# Reshaping a minibinder against a Bacteroidales beta-propeller

The target is a six-bladed beta-propeller from Bacteroidales.

Target sequence: MSRIATLLFIFMLSFFAGNVYGQYSKDGYRFEHKIKAPRVRRPIAHELMLDPQGKHLIVTYSSHPTVVVLYDTNNWLEKATYQIPKWFDLSNSFMGPKGKFLYLDFERYSSKYRRINLQTNEIDTLECYETPRGCIPKEGGVPQKEVYTDDKTYYIAINKRNRRDILVFRKED

Starting binder, the first template: SEERERRLLEIFEKKMADQIEVFMLEFREMVEEAGAENAEEYFRDPENVKKFLEDLKELIEDLGILYKEYLEALRE

Computed backbone of the complex, before any changes:
């Protein structure tokens, strides 16, 4: 109770102080495209990952329900969407070393995790008996707030002004 | 265990703080879109007060859902 009241008080102070993050600008890059969040209740773009080949952008939206969206980096269109039934369940997501599997970590209260085959959309529920969680590979990518494509053609970031949109910038010639 | 409980509380608090921050950012956007210089001017229109209270109710409901899920995780 008191923690909720404290957070609401901080909200009031921040609002009156004008503490709103500005939208990113990036020297050497021109804004090209905005990816809108999926139509779920009050989505928060939480994290970004590129697959190792740079062909897909994975965005995790914290919402009710939580959704993970796969976007095609050629056209920035939604290629697949995965829903997480409980909001609290997902702690982190990670990319496998060859970009074949996306791993969803239910860390802290379950021995279970999910593995999504990104080619087939098959979802497996697996168990990890190790502590700390050593079963989940992280070499293919870890969650970030901003990324560059390997060739630096694109810079991609979560819009800090609303934490909902994904901003795509293209390198200037 | 104490470590597990501490980690679950940290996850809950972070998710809650994120929801409150986004509520603040959305509200600031609404004030700006209305052309108001500040919250006082914005709230002079009673429809804006009504909308704000409706949005606040939704936030509280969402935090309630998050809290229930946190309690369920503690019991597992």
């Amino acid at each position: 109770m008191s923690r909720i009241a404290t957070l609401l008080f901080i909200f009031m102070l921040s609002f009156f102080a004008g503490n709103v993050y500005g939208q990113y600008s990036k020297d050497g890059y021109r804004f090209e495209h905005k990816i809108k969040a999926p139509r779920v209740r009050r989505p928060i773009a939480h994290e970004l990952m590129l697959d190792p080949q740079g062909k897909h952008l994975i965005v995790t939206y914290s919402s009710h329900p939580t959704v993970v969206v796969l976007y095609d980096t050629n056209n920035w269109l939604e290629k697949a969407t995965y829903q997480i039934p409980k909001w609290f369940d997902l702690s982190n997501s990670f990319m496998g070393p060859k970009g074949k599997f996306l791993y969803l970590d239910f860390e802290r209260y379950s021995s279970k995790y999910r593995r999504i085959n990104l080619q087939t959309n098959e979802i497996d529920t697996l168990e990890c008996y190790e502590t700390p969680r050593g079963c989940i590979p992280k070499e293919g990518g870890v969650p970030q707030k901003e990324v560059y494509t390997d060739d630096k053609t694109y810079y991609i970031a979560i819009n800090k002004r609303n934490r909902r949109d994904i901003l795509v910038f293209r390198k200037e010639d | 265990s104490e470590e597990r409980e501490r980690r679950l509380l940290e996850i809950f608090e972070k998710k809650m703080a994120d929801q409150i921050e986004v509520f603040m950012l959305e509200f600031r956007e609404m004030v700006e879109e209305a052309g108001a210089e500040n919250a006082e001017e914005y709230f002079r229109d009673p429809e804006n007060v009504k909308k704000f209270l409706e949005d606040l109710k939704e936030l509280i409901e969402d935090l309630g859902i998050l809290y229930k899920e946190y309690l369920e995780a503690l019991r597992e």

All structures and binding outcomes here are computed predictions, not measurements.

## 1. Arg7→Asn and Leu25→Gly

What do Arg7→Asn and Leu25→Gly do in the binder's first helix? The modelled interaction gets much weaker, so the template stays. Asn7 leaves the target's like-charged Arg108 and hydrogen-bonds to Tyr109, seemingly a fair trade. But Leu25 rested against the target's Val20, Asn162 and Arg163, whereas glycine only grazes Arg161. Lost packing and glycine's poor helix propensity are plausible causes.

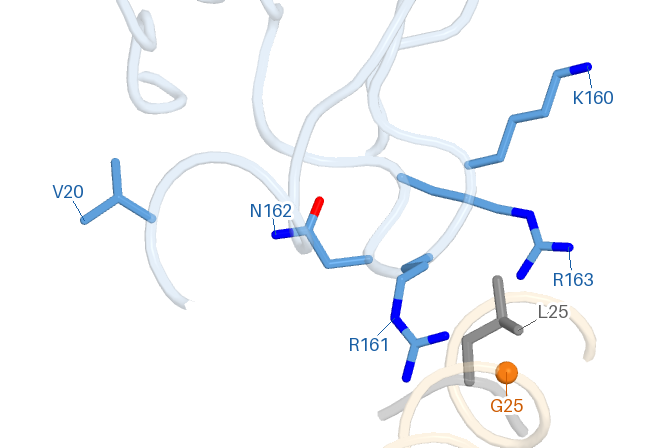
Leu25→Gly near target Val20 and Lys160 to Arg163, with the old side chain gray, the new one orange and target residues blue. The close-ups each come from a single predicted structure, whose polar contacts are dashed; the text goes by what most predictions agree on, which may be fewer bonds.

## 2. Glu58→Asp and Leu66→Met

How does the third helix take Glu58→Asp and Leu66→Met? The modelled interaction strengthens, and this mutant becomes the template. Residue 58 trades packing on the target's Arg41 and a salt bridge with Arg42 for a backbone hydrogen bond to Arg42. Met66 makes less contact with target Trp87 than leucine did. These contacts hardly explain the gain, though binder Gln19 and Asp62 now also pack against Arg42.

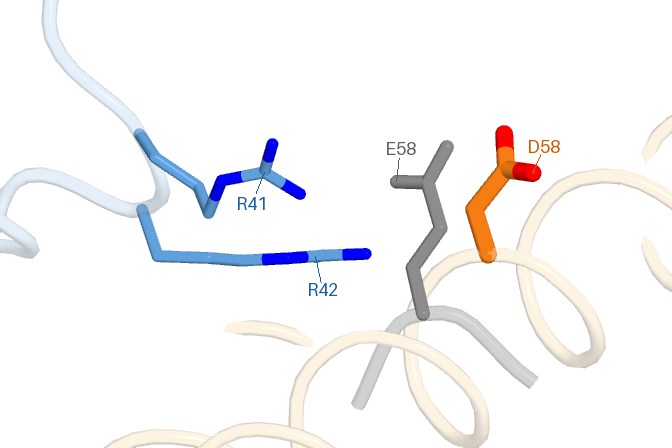
Glu58→Asp beside target Arg41 and Arg42.

## 3. Met24→Phe and Glu26→Thr

What follows from Met24→Phe and Glu26→Thr in the first helix? The modelled interaction gets stronger, and both changes are carried forward. Met24 lay against the target's Phe15, while Phe24 just brushes Phe16. Thr26 replaces a salt bridge to target Arg164 with a hydrogen bond. The binder also shifts, bringing Leu8 and Lys15 onto target Phe88 and Gln19 onto Trp87, which may matter more than either new side chain's contacts.

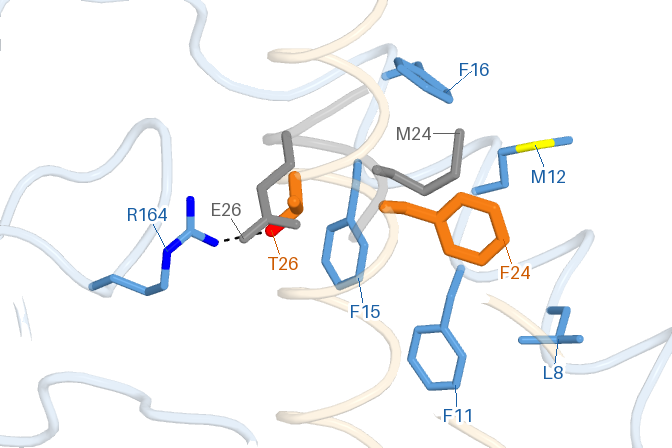
Met24→Phe and Glu26→Thr with target Phe11, Phe15, Phe16 and Arg164.

## 4. Thr26→Val and Glu29→Tyr

And if Thr26→Val comes with Glu29→Tyr? The modelled interaction becomes far weaker, and the template is kept. Thr26 hydrogen-bonded to the target's Arg164, while Glu29 formed a salt bridge with it and a hydrogen bond with Asn162. The mutant cannot be placed reliably, so its contacts are unknown. Removing both a hydroxyl and a negative charge probably deprives Arg164 of its partners.

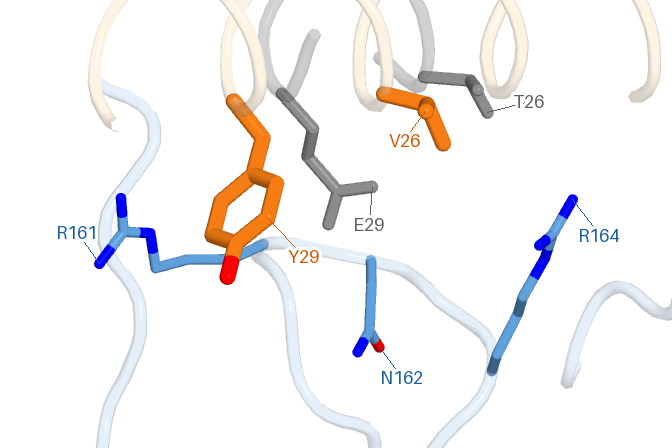
Glu29→Tyr and Thr26→Val near target Arg161, Asn162 and Arg164.

## 5. Leu59→Met and Ile65→Thr

What comes of Leu59→Met and Ile65→Thr in the third helix? The modelled interaction weakens sharply, and both are dropped. The local contacts don't show why: Met59 lies against the target's Arg42 as leucine did, and Thr65 touches His64 more than isoleucine did. The cost may lie elsewhere, since binder Asp62, Glu69 and Glu72 lose contacts with target Trp87, Phe88 and Lys86, respectively.

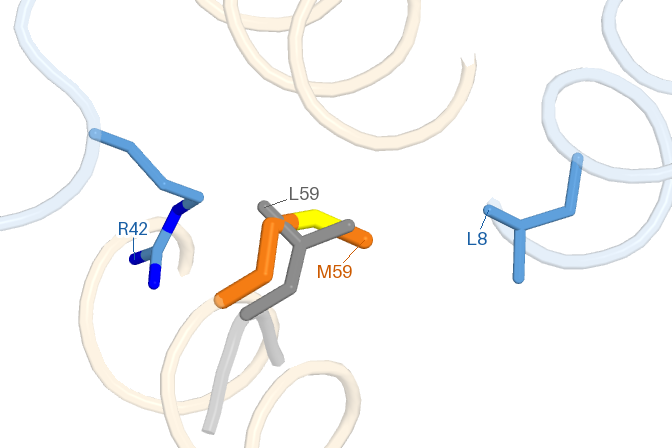
Leu59→Met with target Leu8 and Arg42.

## 6. Ile11→Val and Asp18→Val

How do two valines, Ile11→Val and Asp18→Val, fare in the first helix? The modelled interaction is weaker, so the template stands. Residue 11 stays on the target's Phe88 and swaps Glu107 for Tyr109. Val18 packs against target Ile44 but gives up aspartate's salt bridge with Arg163, and the new hydrophobic contact may not repay that loss.

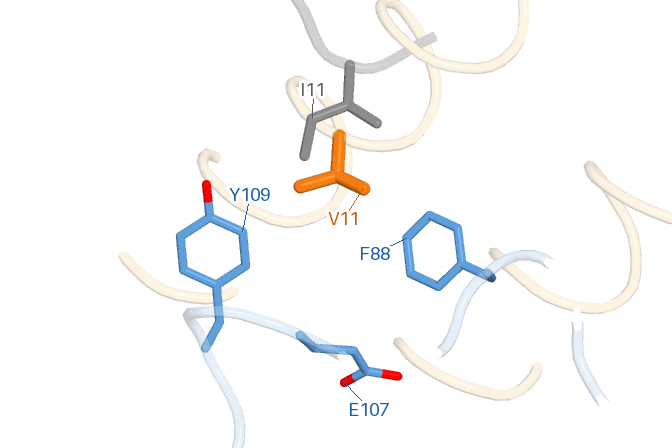
Ile11→Val with target Phe88, Glu107 and Tyr109.

## 7. Leu25→Trp and Met66→Ile

Where do Leu25→Trp and Met66→Ile lead? To a much weaker modelled interaction, and neither is kept. Ile66 meets the target's Trp87 as methionine did. Leu25 fitted against target Arg161, Asn162 and Arg163, but tryptophan keeps only Arg161 and reaches Ala17 as the binder shifts. The large ring probably suits this loop less well than leucine.

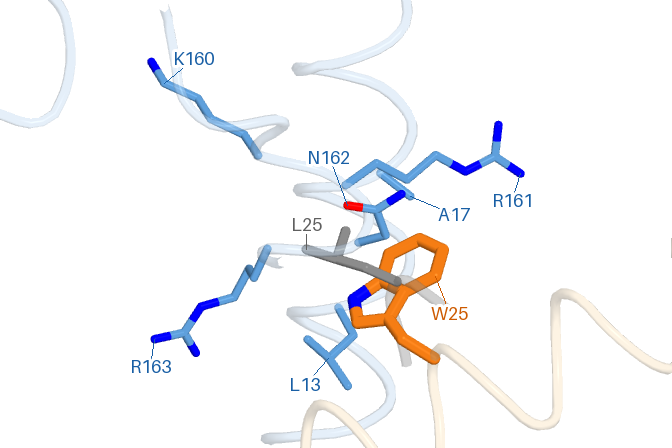
Leu25→Trp with target Ala17 and Lys160 to Arg163.

## 8. Arg7→Glu and Leu59→Trp

What about Arg7→Glu together with Leu59→Trp? The modelled interaction gets weaker, leaving the template in place. Glu7 adds a hydrogen bond to its packing on the target's Tyr109, and Trp59 still lies against Arg42. However, binder Gln19 loses its packing and hydrogen bond with Arg42, perhaps because tryptophan crowds the site.

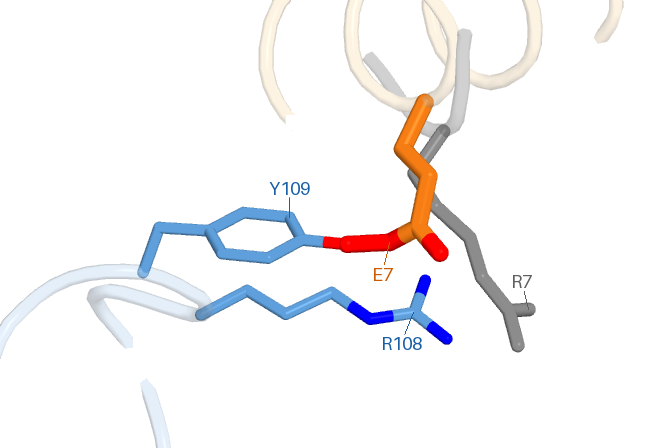
Arg7→Glu beside target Arg108 and Tyr109.

## 9. Arg28→Ala and Glu32→Lys

What happens with Arg28→Ala and Glu32→Lys, one helical turn apart? The modelled interaction weakens, and the mutant is set aside. Ala28 loses arginine's packing on the target's Phe16, though it also removes a positive charge near Arg161. Lys32 brings such a charge back while breaking glutamate's salt bridge with Arg161, a likely source of the loss.

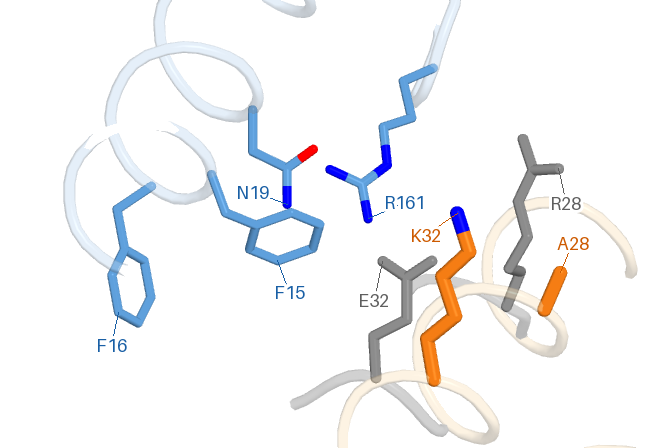
Arg28→Ala and Glu32→Lys with target Phe15, Phe16 and Arg161.

## 10. Ala39→Pro and Asp62→Phe

What is the effect of Ala39→Pro in the second helix with Asp62→Phe in the third? The modelled interaction grows stronger, giving a new template. Ala39 had no lasting contact, whereas proline packs on the target's hydrophobic Met12 and Phe15. Phe62 forfeits salt bridges with target Arg41 and Arg42 but still lies against both, and exchanges Trp87 for His64. Aromatic rings can pair well with arginine's flat, charged end.

The binder also shifts, moving Leu8 and Ile11 from target Phe88 to Trp87. Either change could be responsible for the gain.

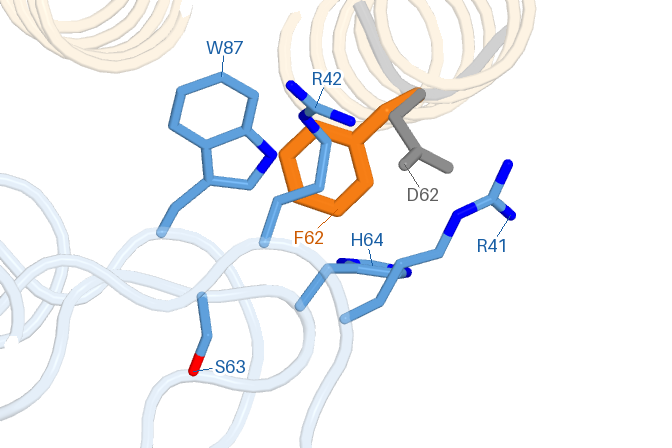
Asp62→Phe with target Arg41, Arg42, His64 and Trp87.

## 11. Leu25→Ala and Phe62→Asp

Suppose Leu25→Ala accompanies the reversal Phe62→Asp: what then? A weaker modelled interaction results, so the template holds. Asp62 regains its salt bridges with the target's Arg41 and Arg42 but loses His64, and binder Leu8 and Ile11 slip off target Trp87. Ala25 barely reaches target Arg161 and loses Asn162 and Arg163, so the reversal alone cannot be blamed.

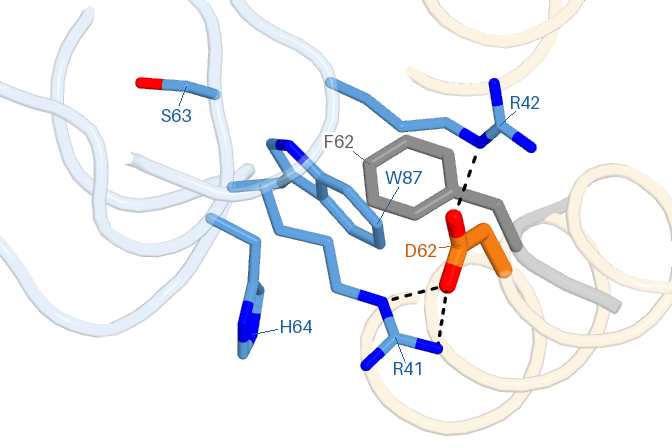
Phe62→Asp with target Arg41, Arg42, His64 and Trp87.

## 12. Arg7→Asp and Phe62→Tyr

How do Arg7→Asp and Phe62→Tyr compare with the template? The modelled interaction is about the same, and they are not adopted. Asp7 trades packing on the target's Arg108 and Tyr109 for a hydrogen bond to Tyr109. Tyr62 keeps the ring's contacts with target Arg41, Arg42 and His64 and adds a hydrogen bond to the Ser63 backbone. Either ring seems acceptable here.

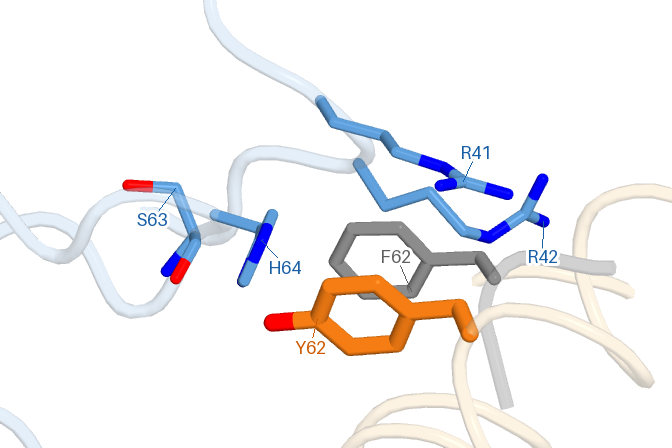
Phe62→Tyr with target Arg41, Arg42, Ser63 and His64.

## 13. Phe27→Arg and Glu29→Pro

What do Phe27→Arg and Glu29→Pro bring to the first helix? They make the modelled interaction weaker and are discarded. Phe27 rested on the target's Phe11, while arginine finds no lasting partner. Pro29 only skims target Arg161, losing glutamate's bonds to Asn162 and Arg164. Proline may also distort the helix, which would fit the binder's shifted position.

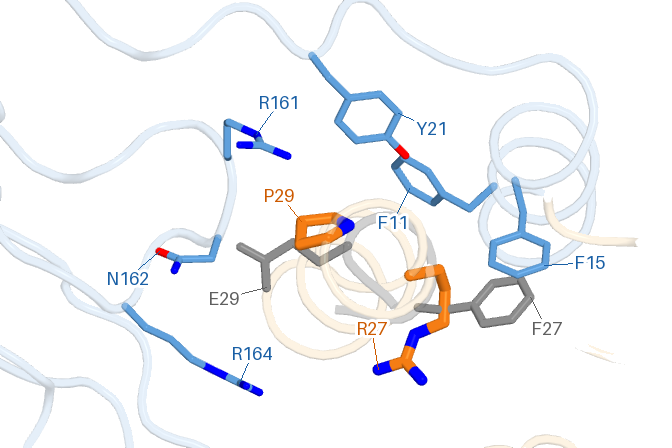
Glu29→Pro and Phe27→Arg with target Phe11, Arg161, Asn162 and Arg164.

## 14. Phe27→Leu and Arg28→Ala

And Phe27→Leu paired with Arg28→Ala? The modelled interaction is essentially unchanged, and the template remains. Leu27 keeps a hydrophobic contact, with the target's Phe9 instead of Phe11. Ala28 loses packing on target Phe15 and a hydrogen bond to the Gly18 backbone, perhaps offset by less repulsion from Arg161. This points toward Lys32 as the problem in mutant 9, although that template differed.

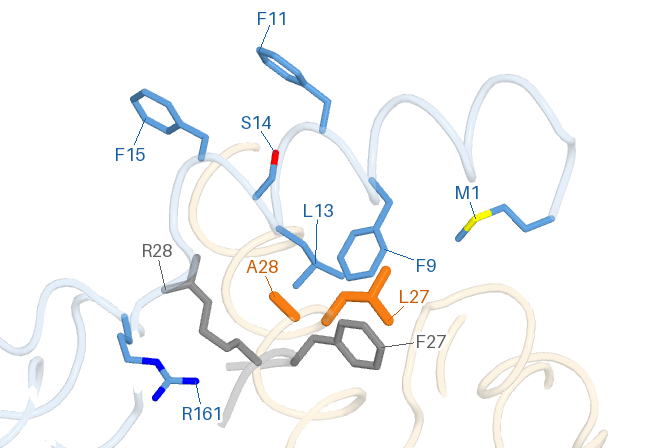
Arg28→Ala and Phe27→Leu with target Phe9, Phe11, Phe15 and Arg161.

## 15. Arg4→Thr and Leu25→Val

How does the first helix respond to Arg4→Thr and Leu25→Val? The modelled interaction gets weaker, and neither is retained. Thr4 loses arginine's salt bridge with the target's Glu107 and gains no steady partner. The shorter Val25 still meets target Arg161 and Asn162 but no longer Arg163. Both losses may contribute.

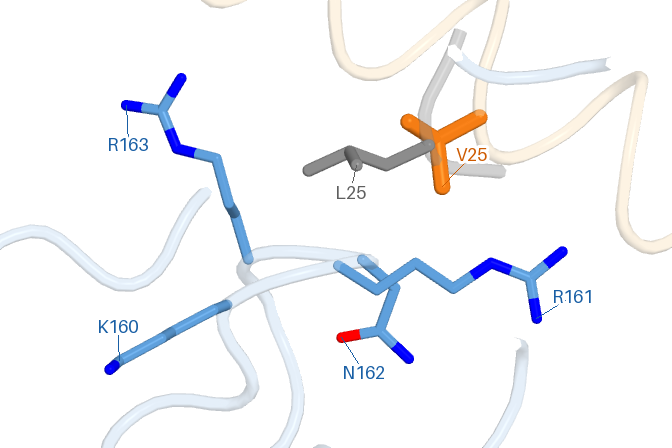
Leu25→Val beside target Lys160 to Arg163.

## What the predictions favor

The best design is mutant 10, carrying Met24→Phe, Glu26→Thr, Ala39→Pro, Glu58→Asp, Asp62→Phe and Leu66→Met. Its modelled interaction is much stronger than the starting binder's, and its interface is confidently predicted.

Final sequence: SEERERRLLEIFEKKMADQIEVFFLTFREMVEEAGAENPEEYFRDPENVKKFLEDLKDLIEFLGIMYKEYLEALRE

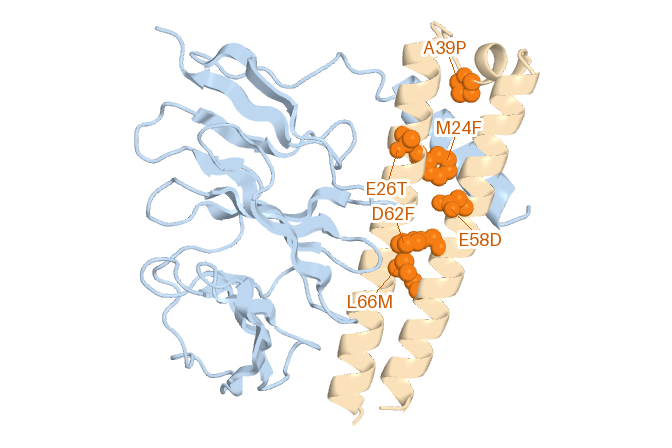
The final complex, with the target pale blue, the binder pale orange and side chains that differ from the start as orange spheres.

Because changes came in pairs, each positional preference is an inference. Along the target's Arg161 to Arg164 loop, the predictions favor leucine at binder position 25, surrounded by acids at 18, 21, 29 and 32 and a hydrogen-bonding side chain at 26. Every mutant replacing Leu25, whether with something smaller or larger, has a weaker modelled interaction.

At the target's Arg41, Arg42 and His64, they favor an aromatic ring at binder position 62 and leucine at 59, with acids nearby at 55, 58 and 61. Hydrophobic binder residues at 24, 27, 31 and 39 cover the target's Leu8 to Phe15 helix, while Leu8, Ile11, Phe12 and Tyr70 of the binder gather around target Trp87. Binder position 28 appears more forgiving.

The predictions argue against glycine or proline within the binder's first helix, tryptophan at 25 or 59, a positive charge at 27 or 32, and removing the acids that face the target's Arg161 to Arg164 loop.